The binder covered a surface of its target, a WbqC-like family protein, made up of polar loops, strands bearing arginine and tryptophan, and a helix with an exposed tyrosine. It was a 63-residue minibinder whose second and third helices supplied most of the interface.

Target sequence: MRVAIHQPNYFPWSGYFYKMFFCDIFVFLDDVQYSKNSFINRNRIKTPNGASWLTVPVKASMKDKINEVTFAKKDWQIKHIKTLDGNYAKAPYYNKYREELFAKLTEPVSNLAELNINLLKVIAKWLEVPCQFVLSSEIGSNQTGDDRLIDIILKIGGTSYLSGRGGAKYQDENKFLSKGLGFQYYDFTPPLYSQLWGESIPGLSIIDMLFNCGEKSRDILLNK

Starting binder: MLTPAQQKILDEAKAEFKARGGGDENDFMSAFMDAFGVDEDSDNFDEIFTLIAESAIDEFLNF

A model of the two together, with the target as the first chain:
């Protein structure tokens, strides 16, 4: 049983979802300390003038967990909807996803982790991701760092950890092996696909791909 | 493109990030934005965030 573990990001880029196709269980780290100035509350979309950040305004205290972070402004969902409508109205598949996406953006939630996980699950559904999703808060661990990841994997009956080669540079593979766990890698090359307004920009949110490519997005992501 | 001084800050922050046990791209970005002394209320936040994210894009593509 291969396990991937990741913090829940706001509209992450394509590699986030690529990883989900190569694990049996994907664990959202919703109960770890919130990392300010990160991708948890922002990602990039395309505008006529290039890439632009779509940022959720958050209110966080020191040492808040991601599932304790709340929202700083009350009208941010409407602003994000207007921004998406203004930039993606001409994308071939925008209207296919628009209504369900906006329902999820405006669904009442208690915190940033809940928002992100709701959005990640709807996108994973559109991509036909086959893995199971689990929250680290539902498992529980009193460990930190790599020891927390190992503890979570063992508690859910996992046998190996899935890492990207970029992230693996910063982890201690031997800690996993010493606990009897495999340490697996994946390689991701971001696919080329048609975008609005001239040349393609790398590192945009997955929603740019979905709005431009629709149901082909899964095969494009998997290089089929 | 990072200046030589900015590249030195990035290299030192990568070493510290590894020494503290790493994390994912969120912990990476948080540590590096702290090392540059830039926060969400800074006028140059989007510029610096983009610069760092793009200069470390190979790591982010495979986290």
């Amino acid at each position: 049983m291969r396990v991937a573990i990741h913090q829940p990001n706001y509209f992450p880029w394509s590699g986030y979802f690529y990883k989900m196709f190569f694990c049996d269980i994907f664990v959202f780290l919703d109960d770890v300390q919130y990392s300010k100035n990160s991708f948890i509350n922002r990602n990039r979309i395309k505008t006529p003038n290039g890439a632009s950040w779509l940022t959720v305004p958050v209110k966080a205290s020191m040492k808040d967990k991601i599932n304790e972070v709340t929202f700083a402004k009350k009208d941010w969902q409407i602003k994000h909807i207007k921004t998406l409508d203004g930039n993606y109205a001409k994308a071939p598949y925008y209207n296919k996803y628009r209504e369900e996406l906006f329902a999820k953006l405006t669904e009442p939630v208690s915190n940033l982790a809940e928002l992100n996980i709701n959005l990640l699950k709807v996108i994973a559904k559109w991509l036909e991701v086959p893995c199971q999703f689990v929250l680290s808060s539902e498992i529980g661990s009193n460990q930190t760092g790599d020891d927390r990841l190992i503890d979570i994997i063992l508690k859910i009956g996992g046998t190996s950890y899935l890492s990207g080669r970029g992230g693996a540079k910063y982890q201690d593979e031997n800690k996993f092996l010493s606990k009897g766990l495999g340490f697996q890698y994946y390689d991701f090359t971001p696919p080329l696909y048609s975008q609005l307004w001239g040349e393609s920009i790398p590192g945009l949110s997955i929603i740019d791909m979905l709005f431009n490519c629709g149901e082909k997005s899964r095969d494009i992501l998997l290089n089929k | 493109m990072l200046t030589p001084a900015q590249q030195k800050i990035l290299d030192e922050a990568k070493a510290e990030f590894k020494a503290r046990g790493g994390g994912d791209e969120n912990d990476f970005m948080s540590a590096f934005m702290d090392a540059f002394g830039v926060d969400e209320d800074s006028d140059n936040f989007d510029e610096i965030f983009t610069l760092i994210a793009e200069s470390a894009i190979d790591e982010f593509l495979n986290f």

All structures and effects on binding described here came from computational prediction, not from experiments. Each variant made one binder substitution in the reference, the best design up to that point.

## N26W

Binder N26, in helix 2, lay against target S38 and I40 and hydrogen-bonded to N9 and the backbone of F39 and I40. With N26W present, the predicted hold on the target loosened sharply. The tryptophan could not be placed reliably; it was probably too large for this polar niche and unable to reproduce the amide's hydrogen bonds.

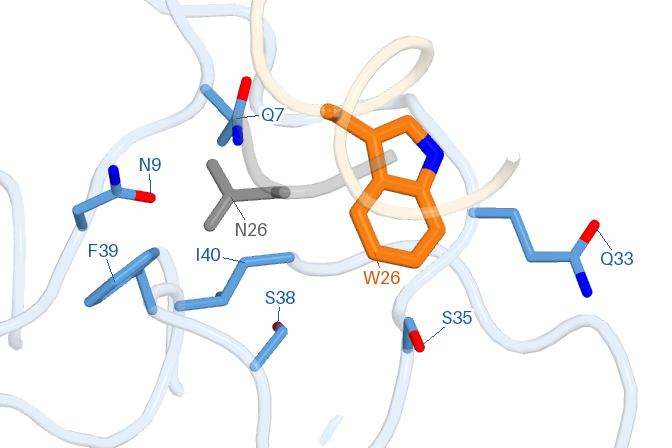
N26W, with the old side chain in gray, the new one in orange, and target residues including N9, S38, F39 and I40 in blue. Each close-up shows one of several predicted models, with close polar atoms joined by dashes; the text counts only contacts that most of the models share.

## K18E

Binder K18, in helix 1, rested on target Y170. On substitution to glutamate, predicted binding stayed put, and the starting design remained the reference. E18 kept that contact and formed a salt bridge with target K169, a gain perhaps offset by binder D24 losing contacts with target H6 and Q7.

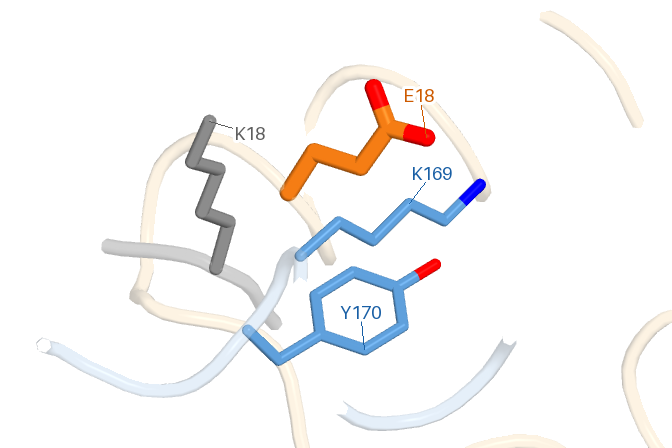
K18E beside target K169 and Y170.

## S30Y

Binder S30, in helix 2, touched target S35 and hydrogen-bonded to the backbone of K36. The S30Y variant was modelled as far looser than the reference. Tyrosine only grazed S35 and lost the hydrogen bond, suggesting that the close approach to this loop suited a small polar residue.

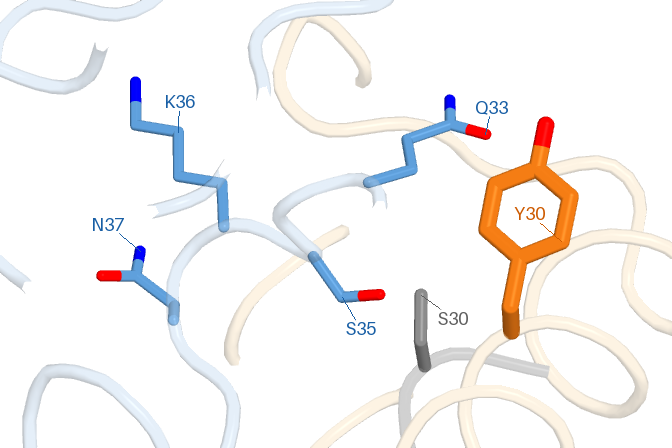
S30Y with target Q33, S35, K36 and N37.

## S55A

Binder S55, in helix 3, had no consistent contact with the target. With S55A in place, the predicted hold tightened, and this variant became the reference. Alanine made no lasting contact either, and contacts elsewhere were both gained and lost. Its stronger preference for helices may have steadied helix 3, an indirect benefit that the contacts could not establish.

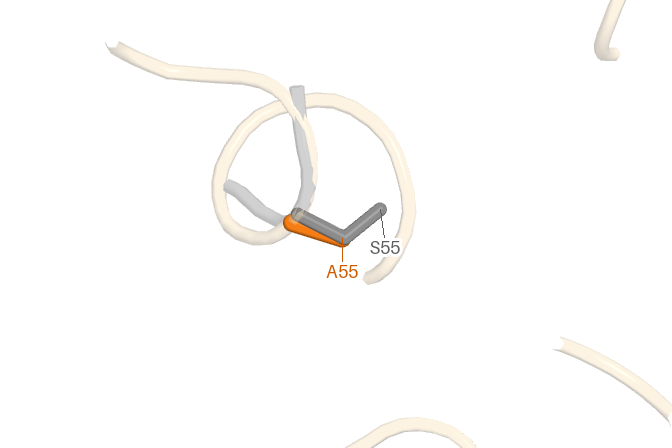
S55A, with no target residue near enough to be drawn.

## F49L

Binder F49, in helix 3, lay across target N37, S38, F39, R42 and W53. With leucine there, predicted binding went down. L49 retained only target R42 and W53, so the broad aromatic ring was probably needed to reach the loop as well as the strands.

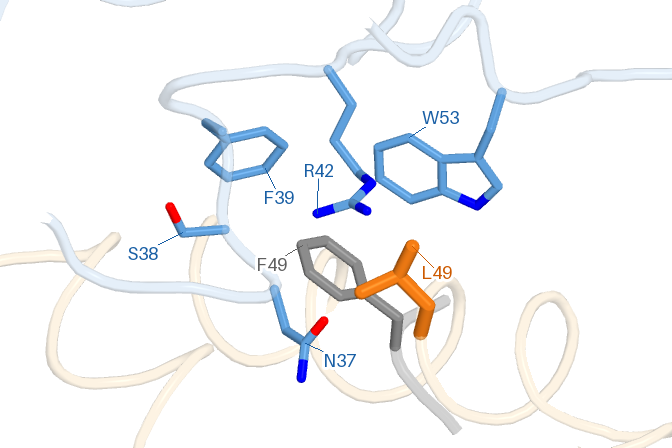
F49L among target N37, S38, F39, R42 and W53.

## T50I

Binder T50, in helix 3, hydrogen-bonded to target W53. The T50I variant was predicted to be looser than the reference. Isoleucine merely brushed W53, and the salt bridges from binder D46 and E54 to target R42 and R44 disappeared. Removing the hydroxyl likely unsettled this stretch of the interface.

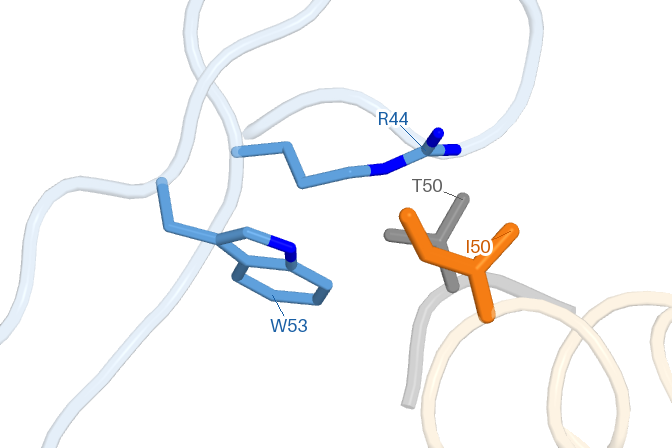
T50I beside target R44 and W53.

## K18E with S55A

Binder K18 still leaned on target Y170 in the reference carrying S55A. With K18E added, the computed hold was about the same. Glutamate kept the Y170 contact, this time without a salt bridge to target K169, suggesting that charge mattered little here.

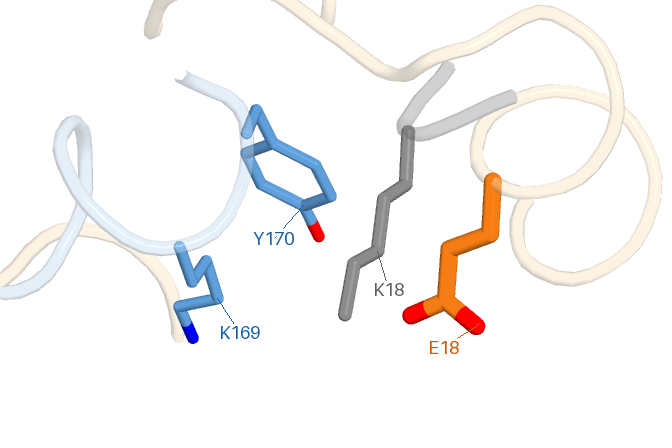
K18E in the S55A background, with target K169 and Y170.

## K14V

Binder K14, in helix 1, made only glancing contact with target Y170. On substitution to valine, predicted binding fell. V14 touched Y170 just as lightly, while binder N62 and F63 lost backbone hydrogen bonds to target R165 and G164. The local contact did not explain the decline, though valine's poor fit in helices may have contributed.

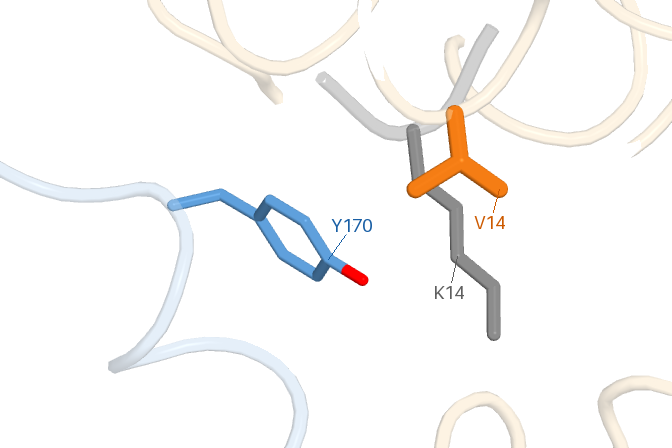
K14V near target Y170.

## D39E

Binder D39, in the loop between helices 2 and 3, just reached target K36 in this reference. The D39E variant was modelled as the weaker binder of the two. Glutamate kept the charge but found no stable partner on the target. The shorter aspartate may have suited the loop's shape better, although the contacts left the cause uncertain.

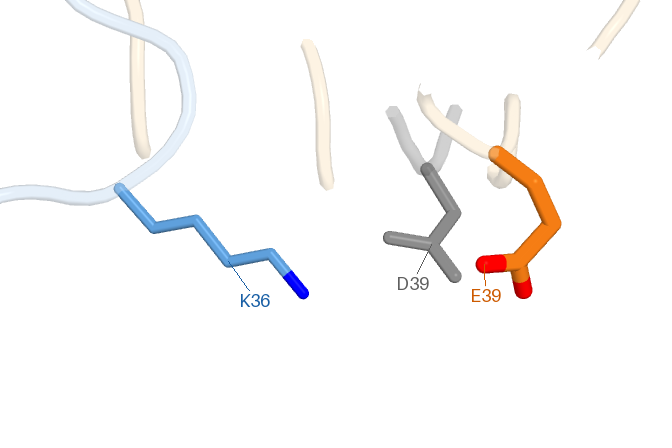
D39E near target K36.

## E25L

Binder E25, in helix 2, hydrogen-bonded to target H6 and N9. With E25L present, the predicted grip held steady. Leucine gave up those bonds and settled against target F39, suggesting that the glutamate's polar contacts were dispensable.

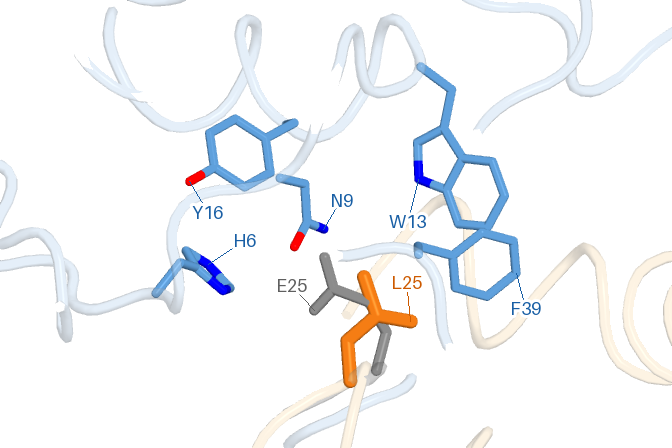
E25L with target H6, N9, W13, Y16 and F39.

## A53F

Binder A53, in helix 3, scarcely reached target F39. With phenylalanine there, predicted binding went up, and A53F joined S55A in the reference. The new ring nestled among target W13, F39, R44, W53 and G203. It probably filled a largely aromatic hollow that alanine had left empty, burying more nonpolar surface.

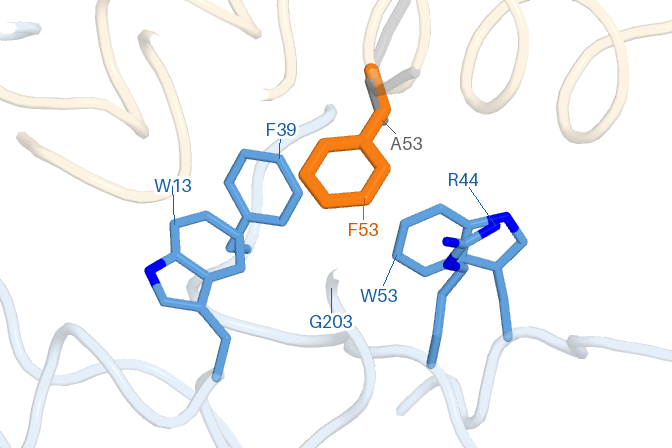
A53F among target W13, F39, R44, W53 and G203.

## E40I

Binder E40, in the loop before helix 3, lightly touched target N37. The E40I variant was predicted to be on par with the reference. Isoleucine made the same faint contact and nothing changed elsewhere, as might be expected of a peripheral position.

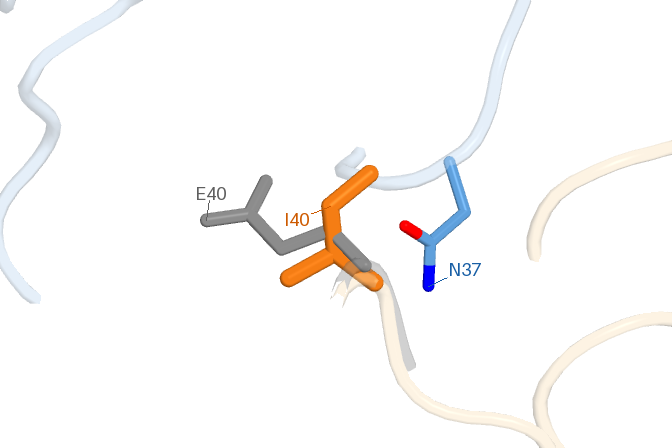
E40I near target N37.

## K18N

Binder K18 again lay against target Y170. With K18N in place, the modelled hold was essentially unchanged. Asparagine preserved the contact, as glutamate had, so this position seemed to accept polar side chains of differing length and charge.

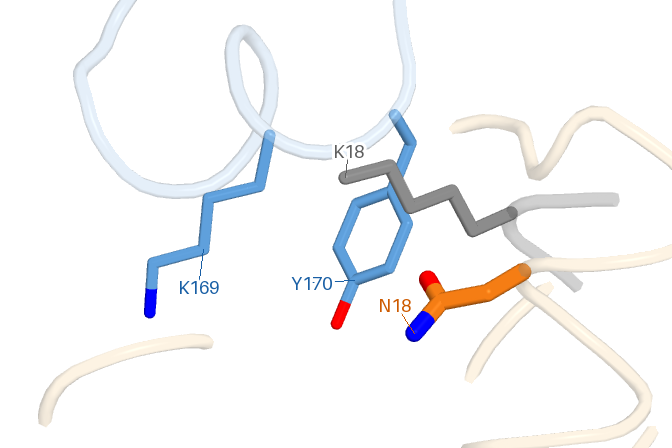
K18N beside target K169 and Y170.

## F60L

Binder F60, late in helix 3, sat against target W13 and F39. On substitution to leucine, predicted binding stayed level. L60 reached the same residues, suggesting that a sizeable hydrophobic side chain sufficed without an aromatic ring.

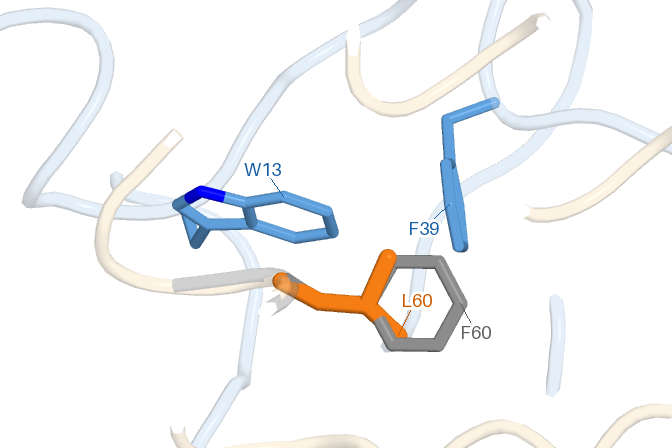
F60L beside target W13 and F39.

## N26F

Binder N26 still hydrogen-bonded to target N9 and the backbone of F39 and I40. The N26F variant was predicted to bind far more weakly than the reference. The binder took a different pose, with F26 against target Q7, L29, V32, G145, R148 and L149, and binder D24 parted from target Q7. As with tryptophan, a bulky ring apparently could not replace the amide, despite the new contacts.

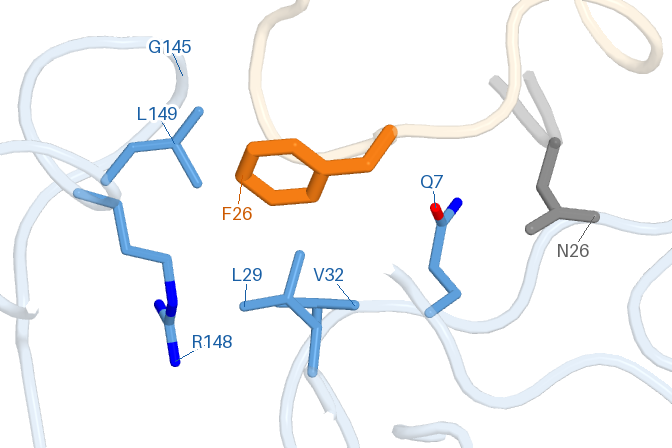
N26F, with the old binder laid onto the new pose, among target Q7, L29, V32, G145, R148 and L149.

## F28L

Binder F28, in helix 2, rested against target Y170. With F28L present, the predicted hold tightened, and the substitution was carried into the reference. Leucine kept the Y170 contact, and binder N26 gained packing against target F39. The smaller side chain may have let helix 2 seat better, though the contacts offered no firm explanation.

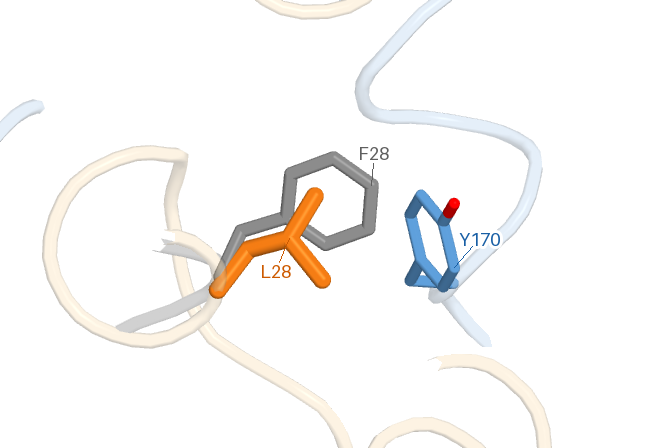
F28L beside target Y170.

## E25A

Binder E25 now hydrogen-bonded to target N9 and touched W13 and F39. When it was trimmed to alanine, predicted binding stayed about the same. A25 only skimmed target F39, which, together with the leucine result, implied that the glutamate added little overall.

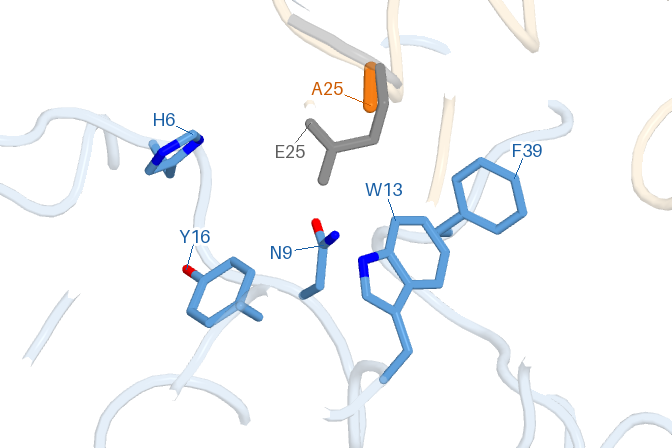
E25A with target H6, N9, W13, Y16 and F39.

## K14R

Binder K14 lay against target Y170 in this reference. The K14R variant was computed to bind comparably and was not kept. Arginine retained the packing and hydrogen-bonded to Y170, but brought its positive charge near target K169. The two effects may have cancelled.

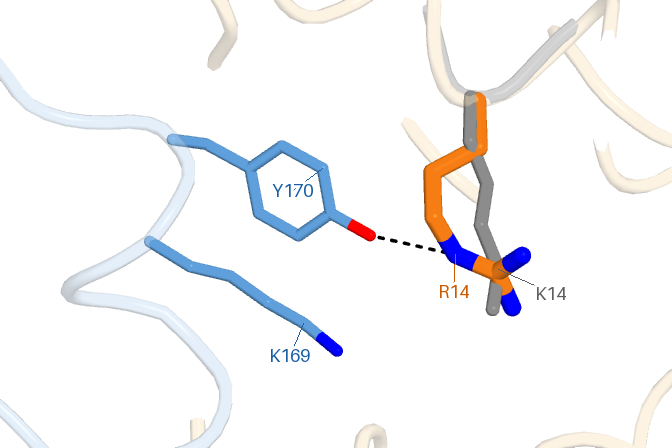
K14R beside target K169 and Y170.

## The resulting design

The best design carried S55A, A53F and F28L and was predicted to bind far better than the start, with a confidently modelled interface.

Final binder: MLTPAQQKILDEAKAEFKARGGGDENDLMSAFMDAFGVDEDSDNFDEIFTLIFEAAIDEFLNF

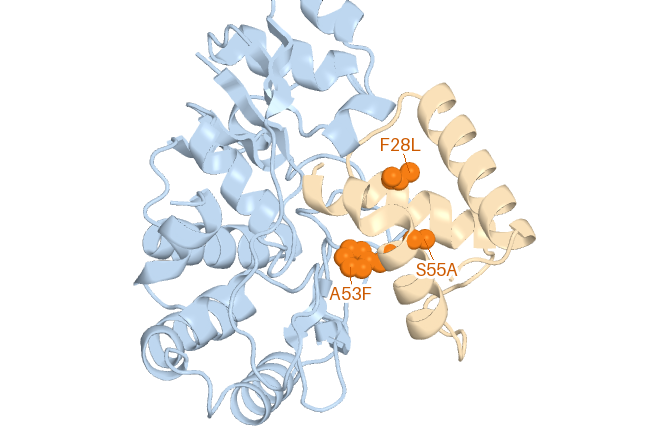
The final complex, with the target in pale blue, the binder in pale orange, and the side chains changed by F28L, A53F and S55A as orange spheres.

## What the predictions favored

Against the target loop from S35 to I40, the predictions favored small polar binder residues able to hydrogen-bond to its backbone: asparagine at 26 and serine at 30. Aromatic replacements there caused the largest predicted losses. Rings were instead favored at binder positions 49 and 53, facing target F39 and W53, with a hydrogen-bonding threonine at 50. Leucine sufficed at binder position 60 and was preferred to phenylalanine at 28, against target Y170. Away from direct contact, alanine was preferred to serine at 55.

Binder positions 18, 25 and 40 tolerated the substitutions tried without benefiting from them, and a new salt bridge or hydrogen bond did not by itself ensure a predicted gain. The predictions argued against valine at binder position 14, lengthening D39, shrinking F49 or removing the hydroxyl of T50, and most strongly against putting bulky rings at 26 or 30.